Substitutions in a nanobody against an ArpU family transcriptional regulator

We begin with a nanobody modelled against an ArpU family transcriptional regulator from Lactobacillaceae. Its CDR2 lies along a target helix, while CDR3 reaches toward a neighboring loop and a second helical patch.

Here is the target: MKRLIEINVDFSLTRQRIKQQSEQFILENIKRSGTRRINVNEEYSIMGVSLTAMSPETSHWDHYAQMFNQLTVMERRIIYYRYLSQKTDVYAELNTYYSRSQYFRVKRTAEYEFAYLLGVLAN

And here is the starting nanobody: QLQLVESGGGLVQAGGSMRLSCAASGSTSGYIMGWHRQAPGKQRELVAAILGGFIIYDDSVKGRFTISRDNTKNTVYLQMNSLKVEDTAVYYCARFESPFDQIIYWGQGTQVTVSS

Predicted structure:
């Protein structure tokens, strides 16, 4: 399933959609908390998420955070660095301690899984 | 050494309009750009912010104020319509750097005074 879907995915457009979702979340976080800092624990789970928010129409912030929190720890770290903190791939690679090839493989998996959860995969 | 310079403030009657500009000495593209205001004796508060194609407003100004950006001029605007006496404040332009650094660059501010 995942391998076949990845073959047919427009990753350039999918990354753009993740970026847009993340930009919205960042601004909502500022309005909600008064700061750009996103409150994460040591495992990079976003804290303060309402468990009753079921859709982005009800609360986009809570929905984004719920989907983010379903990723693996390393996937959350990569998305956090690249999309929420807007750091470079070089920064994220250094801070994950992956080899370059491992980093880009895990990043592609993270982007695919997150876009799937958010409902923004591009085919 | 980013510098942000606000302009366009002044005196305006209630119900009037005013447009503020913020000229940045560096890029505005890819950054959160915002307008904040501080009334005498009050804390500085967010008025509006823009990132990419998304915009947020404080509820007190929603529908009356519009933030916009021209990245070719590194300039951010705040169009203020239907002004109220309560909008009287010093308005500051801001650029947010990174969630890790908590660095916000501020302009020197421009006074907006709304008279009844």
């Amino acid at each position: 399933m995942k391998r076949l879907i990845e073959i047919n995915v427009d990753f350039s457009l999918t990354r753009q959609r993740i970026k847009q979702q993340s930009e919205q979340f960042i601004l909502e976080n500022i309005k909600r908390s008064g700061t750009r800092r996103i409150n994460v624990n040591e495992e990079y789970s976003i804290m303060g998420v309402s468990l009753t928010a079921m859709s982005p129409e009800t609360s986009h912030w809570d929905h984004y955070a719920q989907m983010f929190n379903q990723l693996t720890v390393m996937e959350r770290r990569i998305i956090y660095y690249r999309y929420l903190s807007q750091k470079t791939d070089v920064y994220a690679e250094l801070n994950t301690y992956y080899s370059r090839s491992q980093y880009f493989r895990v990043k592609r998996t993270a982007e695919y899984e997150f876009a799937y959860l958010l409902g923004v995969l591009a085919n | 050494q980013l510098q942000l310079v606000e302009s366009g403030g002044g005196l305006v009657q209630a119900g009037g309009s005013m447009r503020l500009s913020c000229a940045a000495s560096g890029s505005t593209s890819g950054y959160i750009m915002g307008w904040h205001r501080q009334a005498p004796g009050k804390q500085r508060e967010l008025v509006a912010a823009i990132l990419g194609g998304f915009i947020i407003y404080d509820d007190s100004v929603k529908g009356r104020f519009t933030i916009s950006r021209d990245n070719t001029k590194n300039t951010v605007y705040l169009q203020m319509n239907s002004l109220k006496v309560e909008d009287t404040a010093v308005y500051y332009c801001a650029r947010f750097e990174s969630p890790f650094d908590q660095i916000i660059y501020w302009g020197q501010g421009t006074q907006v005074t709304v008279s009844s």

Numbering runs sequentially along each chain, with no antibody scheme. The binder's Ile32, Leu51, Phe54 and Ile56 cover the target helix from Gln20 to Lys31. That lysine also hydrogen-bonds to the backbone of binder Tyr57 and forms a salt bridge with binder Asp59. Every structure we discuss, and every gain, loss or tie, is a computational estimate, with nothing measured. We compare each mutant with the working design, the best nanobody so far.

Our first mutant combines I50L and Q102H. Ile50 only grazes target Leu27, and Gln102 rests against target Arg37. The pair is predicted to be neutral. His102 adds a hydrogen bond to Arg37 without evident benefit, so we keep the starting design.

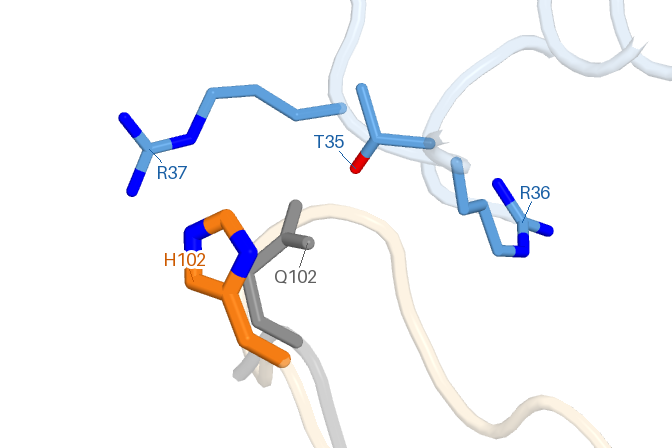
Q102H is shown beside target Thr35, Arg36 and Arg37, with the old side chain gray, the new one orange and the target blue. Throughout, dashed lines are the polar contacts of just the one model drawn; the text counts only contacts that most of the models share.

Next come I56R and F96M. Ile56 lies against target Leu27 and Lys31, and Phe96 against target Arg36. This mutant ranks far lower and cannot be placed reliably on the target. A charge beside Leu27 may be costly, but either substitution could be responsible.

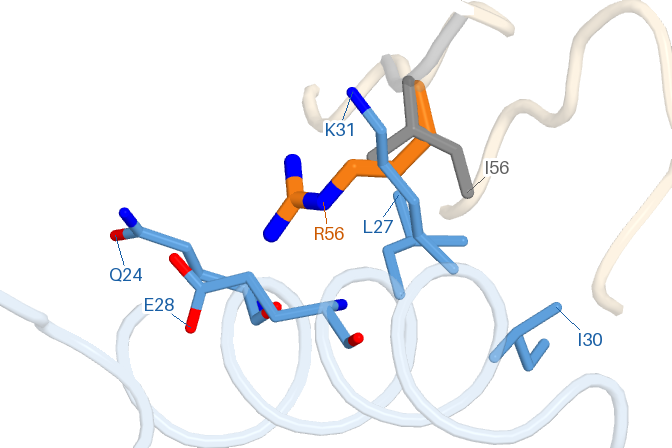
I56R is laid onto the earlier pose, near target Leu27 and Lys31.

Now take L51I, in the residue nestled among target Glu23, Ile26 and Leu27. It is predicted to diminish binding sharply, and no dependable pose emerges. Since the two side chains are similarly hydrophobic, the site probably selects for leucine's shape.

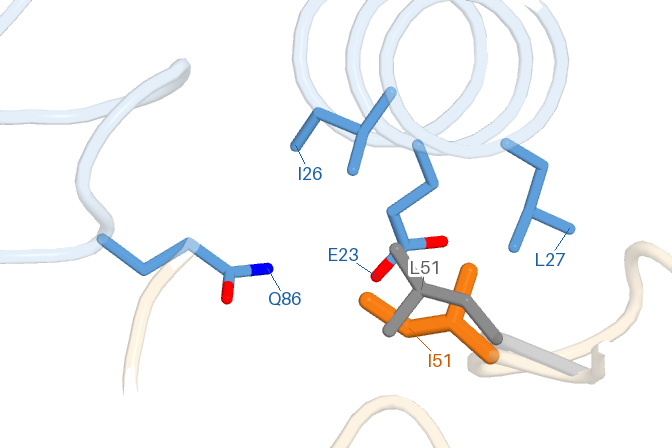
L51I is shown with target Glu23, Ile26 and Leu27.

I56L makes the reverse exchange, where the binder meets target Leu27 and Lys31. The predicted effect is negative. Leu56 keeps both partners and adds target Glu28, and binder Ile32 reaches Leu27, so the contacts alone do not explain the decline.

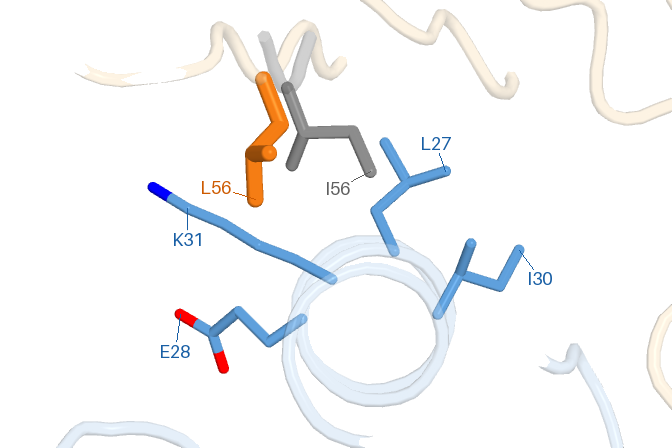
I56L is shown with target Leu27, Glu28 and Lys31.

With I56Y, an aromatic ring replaces that same isoleucine against target Leu27 and Lys31. This is predicted to destabilize the complex greatly. The model finds no convincing arrangement, perhaps because the ring needs too much room.

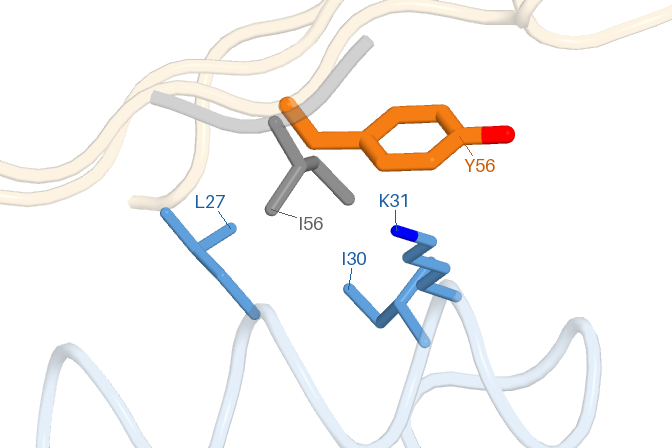
I56Y appears beside target Leu27, Ile30 and Lys31.

Consider A49Y with Q102Y. Ala49 just brushes target Leu27, while Gln102 contacts target Arg37. The ranking hardly moves. Tyr102 hydrogen-bonds to Arg37, and binder Tyr49 and Ile56 both reach target Ile30, so extra contacts need not make a better design.

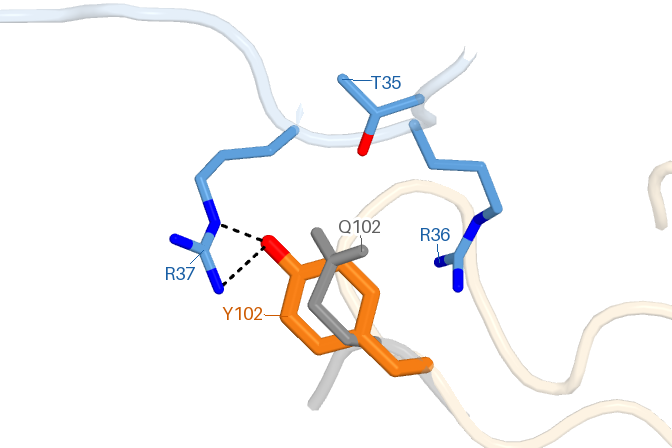
Q102Y appears beside target Thr35, Arg36 and Arg37.

L51K and P99W change the leucine facing target Glu23, Ile26 and Leu27, and the proline against target Arg36 and Ser85. Together they are predicted to be strongly deleterious. The pose becomes uncertain. Lysine may suit the hydrophobic patch poorly, though we cannot separate its effect from the tryptophan's.

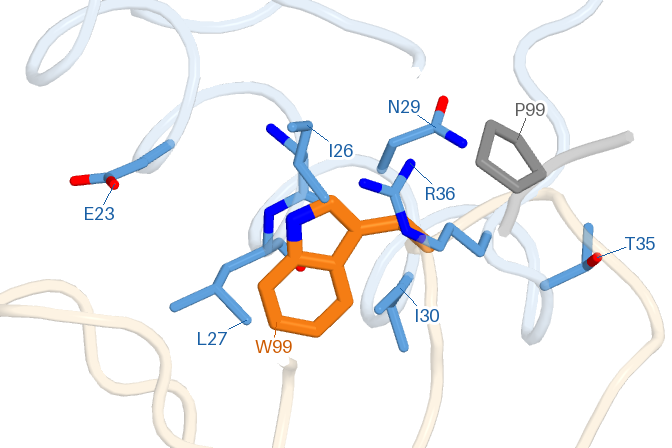
P99W is laid onto the earlier pose, near target Ile26, Ile30 and Arg36.

Another mutant pairs I50M, at the edge of target Leu27, with L51I, against target Glu23, Ile26 and Leu27. It ranks much lower and lacks a trustworthy pose. L51I did the same alone, so methionine apparently offers no rescue.

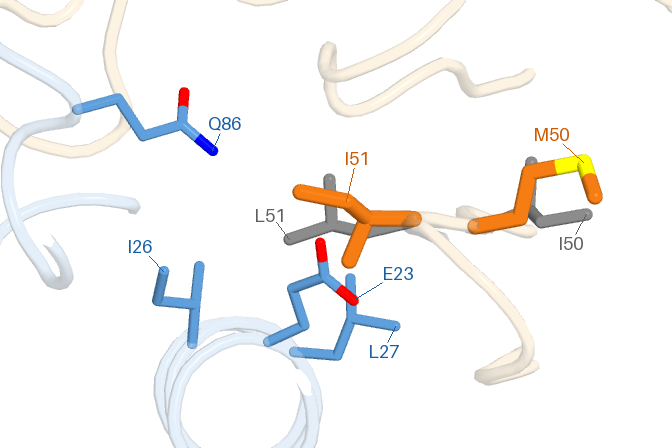
L51I and I50M are shown with target Glu23, Ile26 and Leu27.

L51G with P99S removes the side chain on target Glu23, Ile26 and Leu27, and replaces the proline on target Arg36 and Ser85. The predicted effect is strongly negative, with no reliable placement. Lost packing and more flexible loops are both plausible causes.

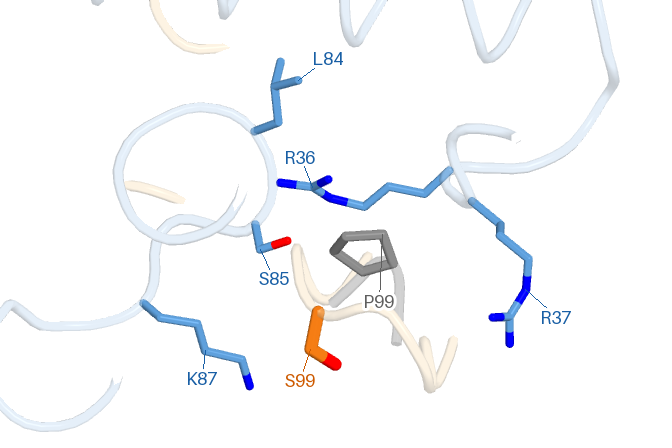
P99S is laid onto the earlier pose, near target Arg36 and Ser85.

We turn to F96Y and Q102D, where the old residues lean on target Arg36 and Arg37, respectively. The pair is predicted to boost binding and becomes our working design. Tyr96 only skims target Ile30 and Arg36, as Asp102 does target Thr35 and Arg37. A negative charge may suit this arginine-bearing loop, but neither substitution can take sole credit.

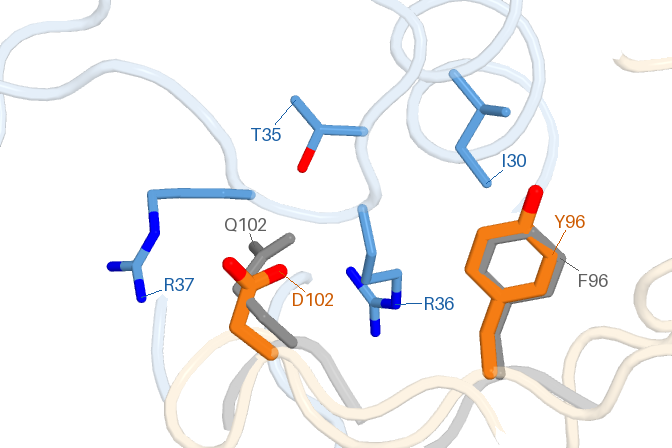
F96Y and Q102D are shown with target Ile30, Thr35, Arg36 and Arg37.

On that background we have I55T and I56V. Ile55 grazes target Leu27, and Ile56 now sits against target Leu27, Ile30 and Lys31. This mutant ranks higher, so both are carried forward. Thr55 stays peripheral, while Val56 retains Leu27 and Lys31. A preference for a compact, beta-branched residue would fit everything seen at position 56, although Thr55 may contribute.

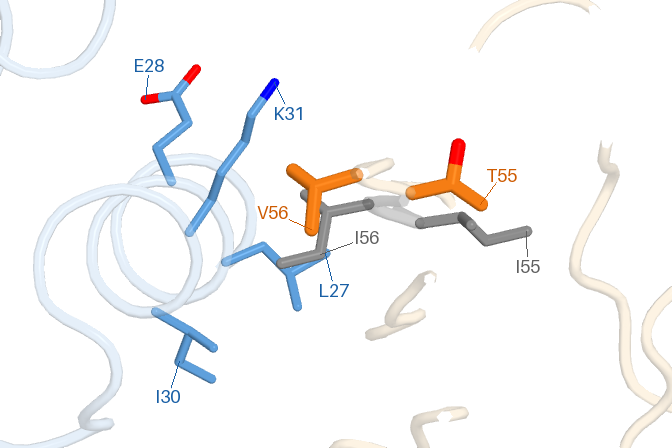
I56V and I55T are shown with target Leu27, Ile30 and Lys31.

What about D101S with D102F? In the working design, Asp101 has a backbone hydrogen bond with target Arg36, and Asp102 now forms a salt bridge with target Arg37. The pair is predicted to diminish binding. Ser101 has no lasting contact, and Phe102 merely rests on Arg37, so the lost polar interactions are a likely cause.

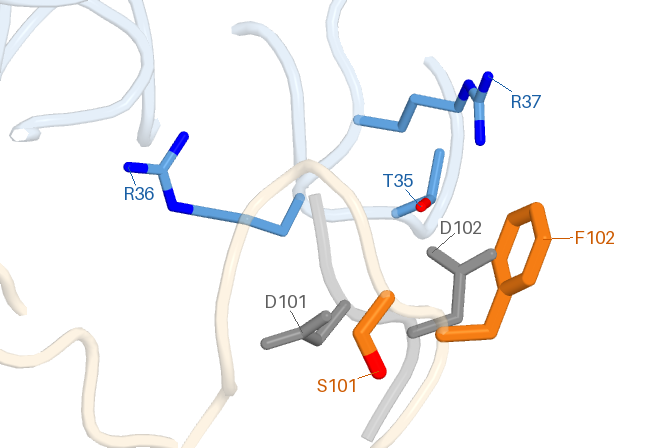
D102F and D101S appear beside target Thr35, Arg36 and Arg37.

F54S replaces a ring lying across target Gln20, Glu23 and Gln24. It is predicted to be beneficial and joins the working design. Ser54 hydrogen-bonds to Glu23 and Gln24, suggesting that a small hydroxyl group better matches this polar surface. Elsewhere, binder Leu46 meets target Ile30, binder Phe100 meets target Val40, and binder Pro99 trades target Ser85 for a backbone-to-backbone hydrogen bond with target Ile38.

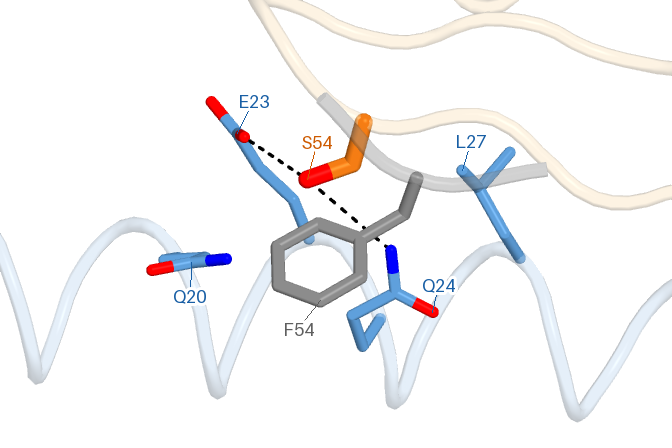
F54S is shown with target Gln20, Glu23 and Gln24.

I50V shortens a residue in glancing contact with target Leu27. Predicted binding is essentially unchanged, and we keep isoleucine. Valine touches Leu27 just as lightly, which probably explains the tie.

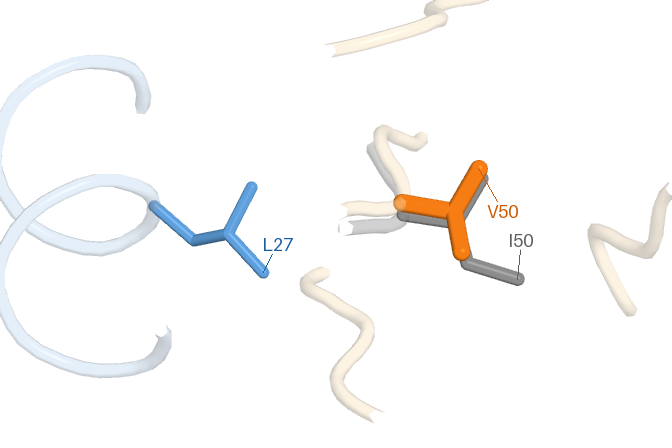
I50V appears beside target Leu27.

D101Y alters an aspartate that now only brushes target Arg37. It is predicted to be neutral and is not retained. Tyr101 finds no consistent partner. Shifts elsewhere may cancel out: for example, binder Phe100 gains target Lys87 while binder Leu46 loses target Ile30.

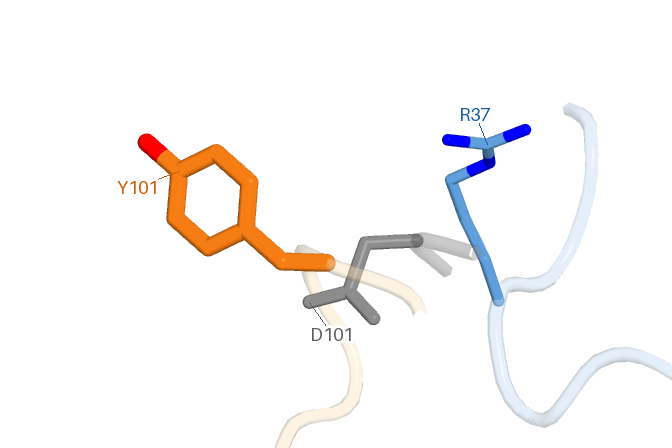
D101Y appears beside target Arg37.

Now we combine I50F and S54K. Ile50 skims target Leu27, and Ser54 hydrogen-bonds to target Glu23 and Gln24. The mutant is predicted to destabilize the complex severely, and no credible pose remains. Lysine may be too long to replace serine's bonds, or phenylalanine may distort CDR2.

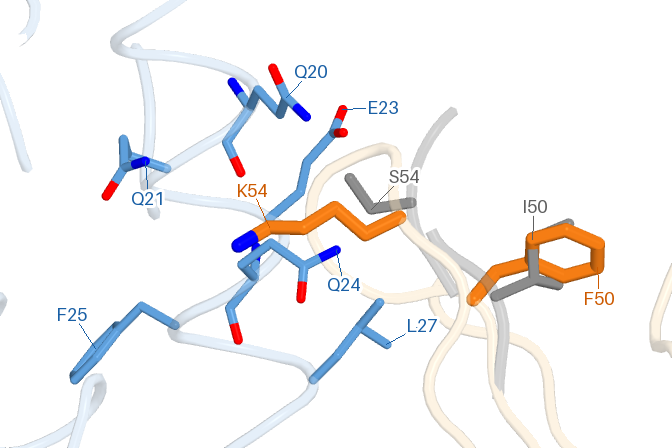
S54K and I50F are laid onto the earlier pose, near target Glu23, Gln24 and Leu27.

P99I replaces the proline that now touches target Ile26 and bonds to the backbone of target Ile38. It ranks about level, so proline stays. Ile99 only grazes target Lys87, and binder Ser54 loses its bond to target Glu23, while binder Ile32 gains target Arg36. These contacts do not readily explain the tie.

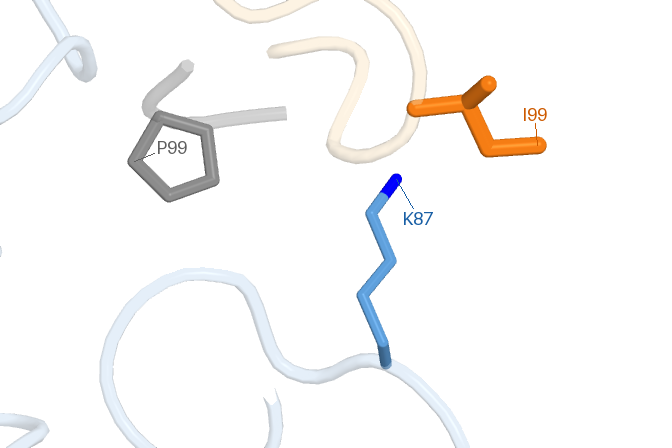
P99I is shown near target Lys87, with the old binder laid onto the new pose.

Y96G removes the ring that now rests on target Ile30. The predicted effect is large and negative. Gly96 scarcely reaches target Arg36, and the binder's Ile32, Leu46 and Pro99 lose their links to target Ile26, Ile30 and Ile38, respectively. The ring probably supports the surrounding interface.

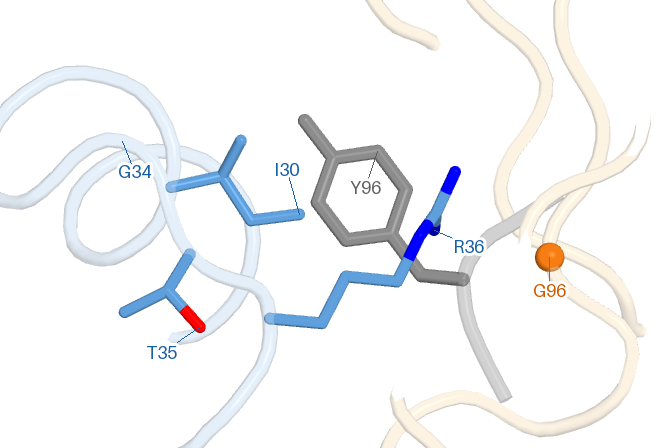
Y96G is shown with target Ile30, Thr35 and Arg36.

The best design of the series therefore carries F54S, I55T, I56V, F96Y and Q102D. It ranks far higher than the start, and its interface is predicted with confidence.

Here is its sequence: QLQLVESGGGLVQAGGSMRLSCAASGSTSGYIMGWHRQAPGKQRELVAAILGGSTVYDDSVKGRFTISRDNTKNTVYLQMNSLKVEDTAVYYCARYESPFDDIIYWGQGTQVTVSS

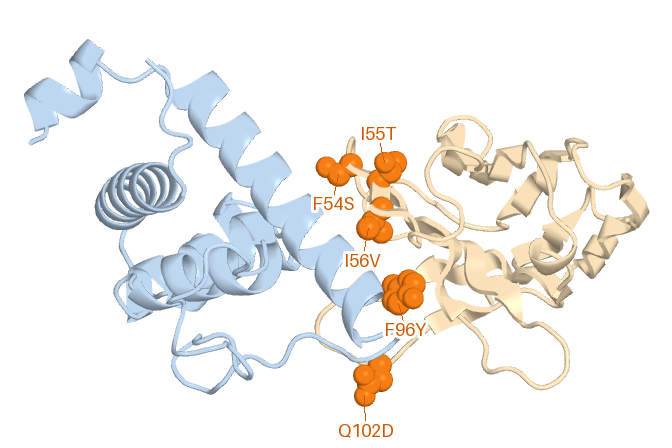
The whole final complex shows the target in pale blue and the binder in pale orange, with side chains that differ from the start as orange spheres.

So what does this target want? The predictions favor closely fitted hydrophobic residues over its Ile26, Leu27 and Ile30: leucine at binder position 51, a compact beta-branched residue at 56, and an aromatic ring at 96. Around these they favor polar partners, with serine at 54 for target Glu23 and Gln24, and probably aspartate at 102 for target Arg37. Binder Tyr57 and Asp59 hold target Lys31, and binder Phe100 covers target Ile38, Val40, Tyr80 and Leu84, although no mutant tests them.

The predictions argue against replacing Leu51, even with isoleucine, putting longer or bulkier residues at 56, or stripping the side chain from 96. Conservative changes at 50, isoleucine at 99 and tyrosine at 101 appear tolerated, but offer no predicted gain.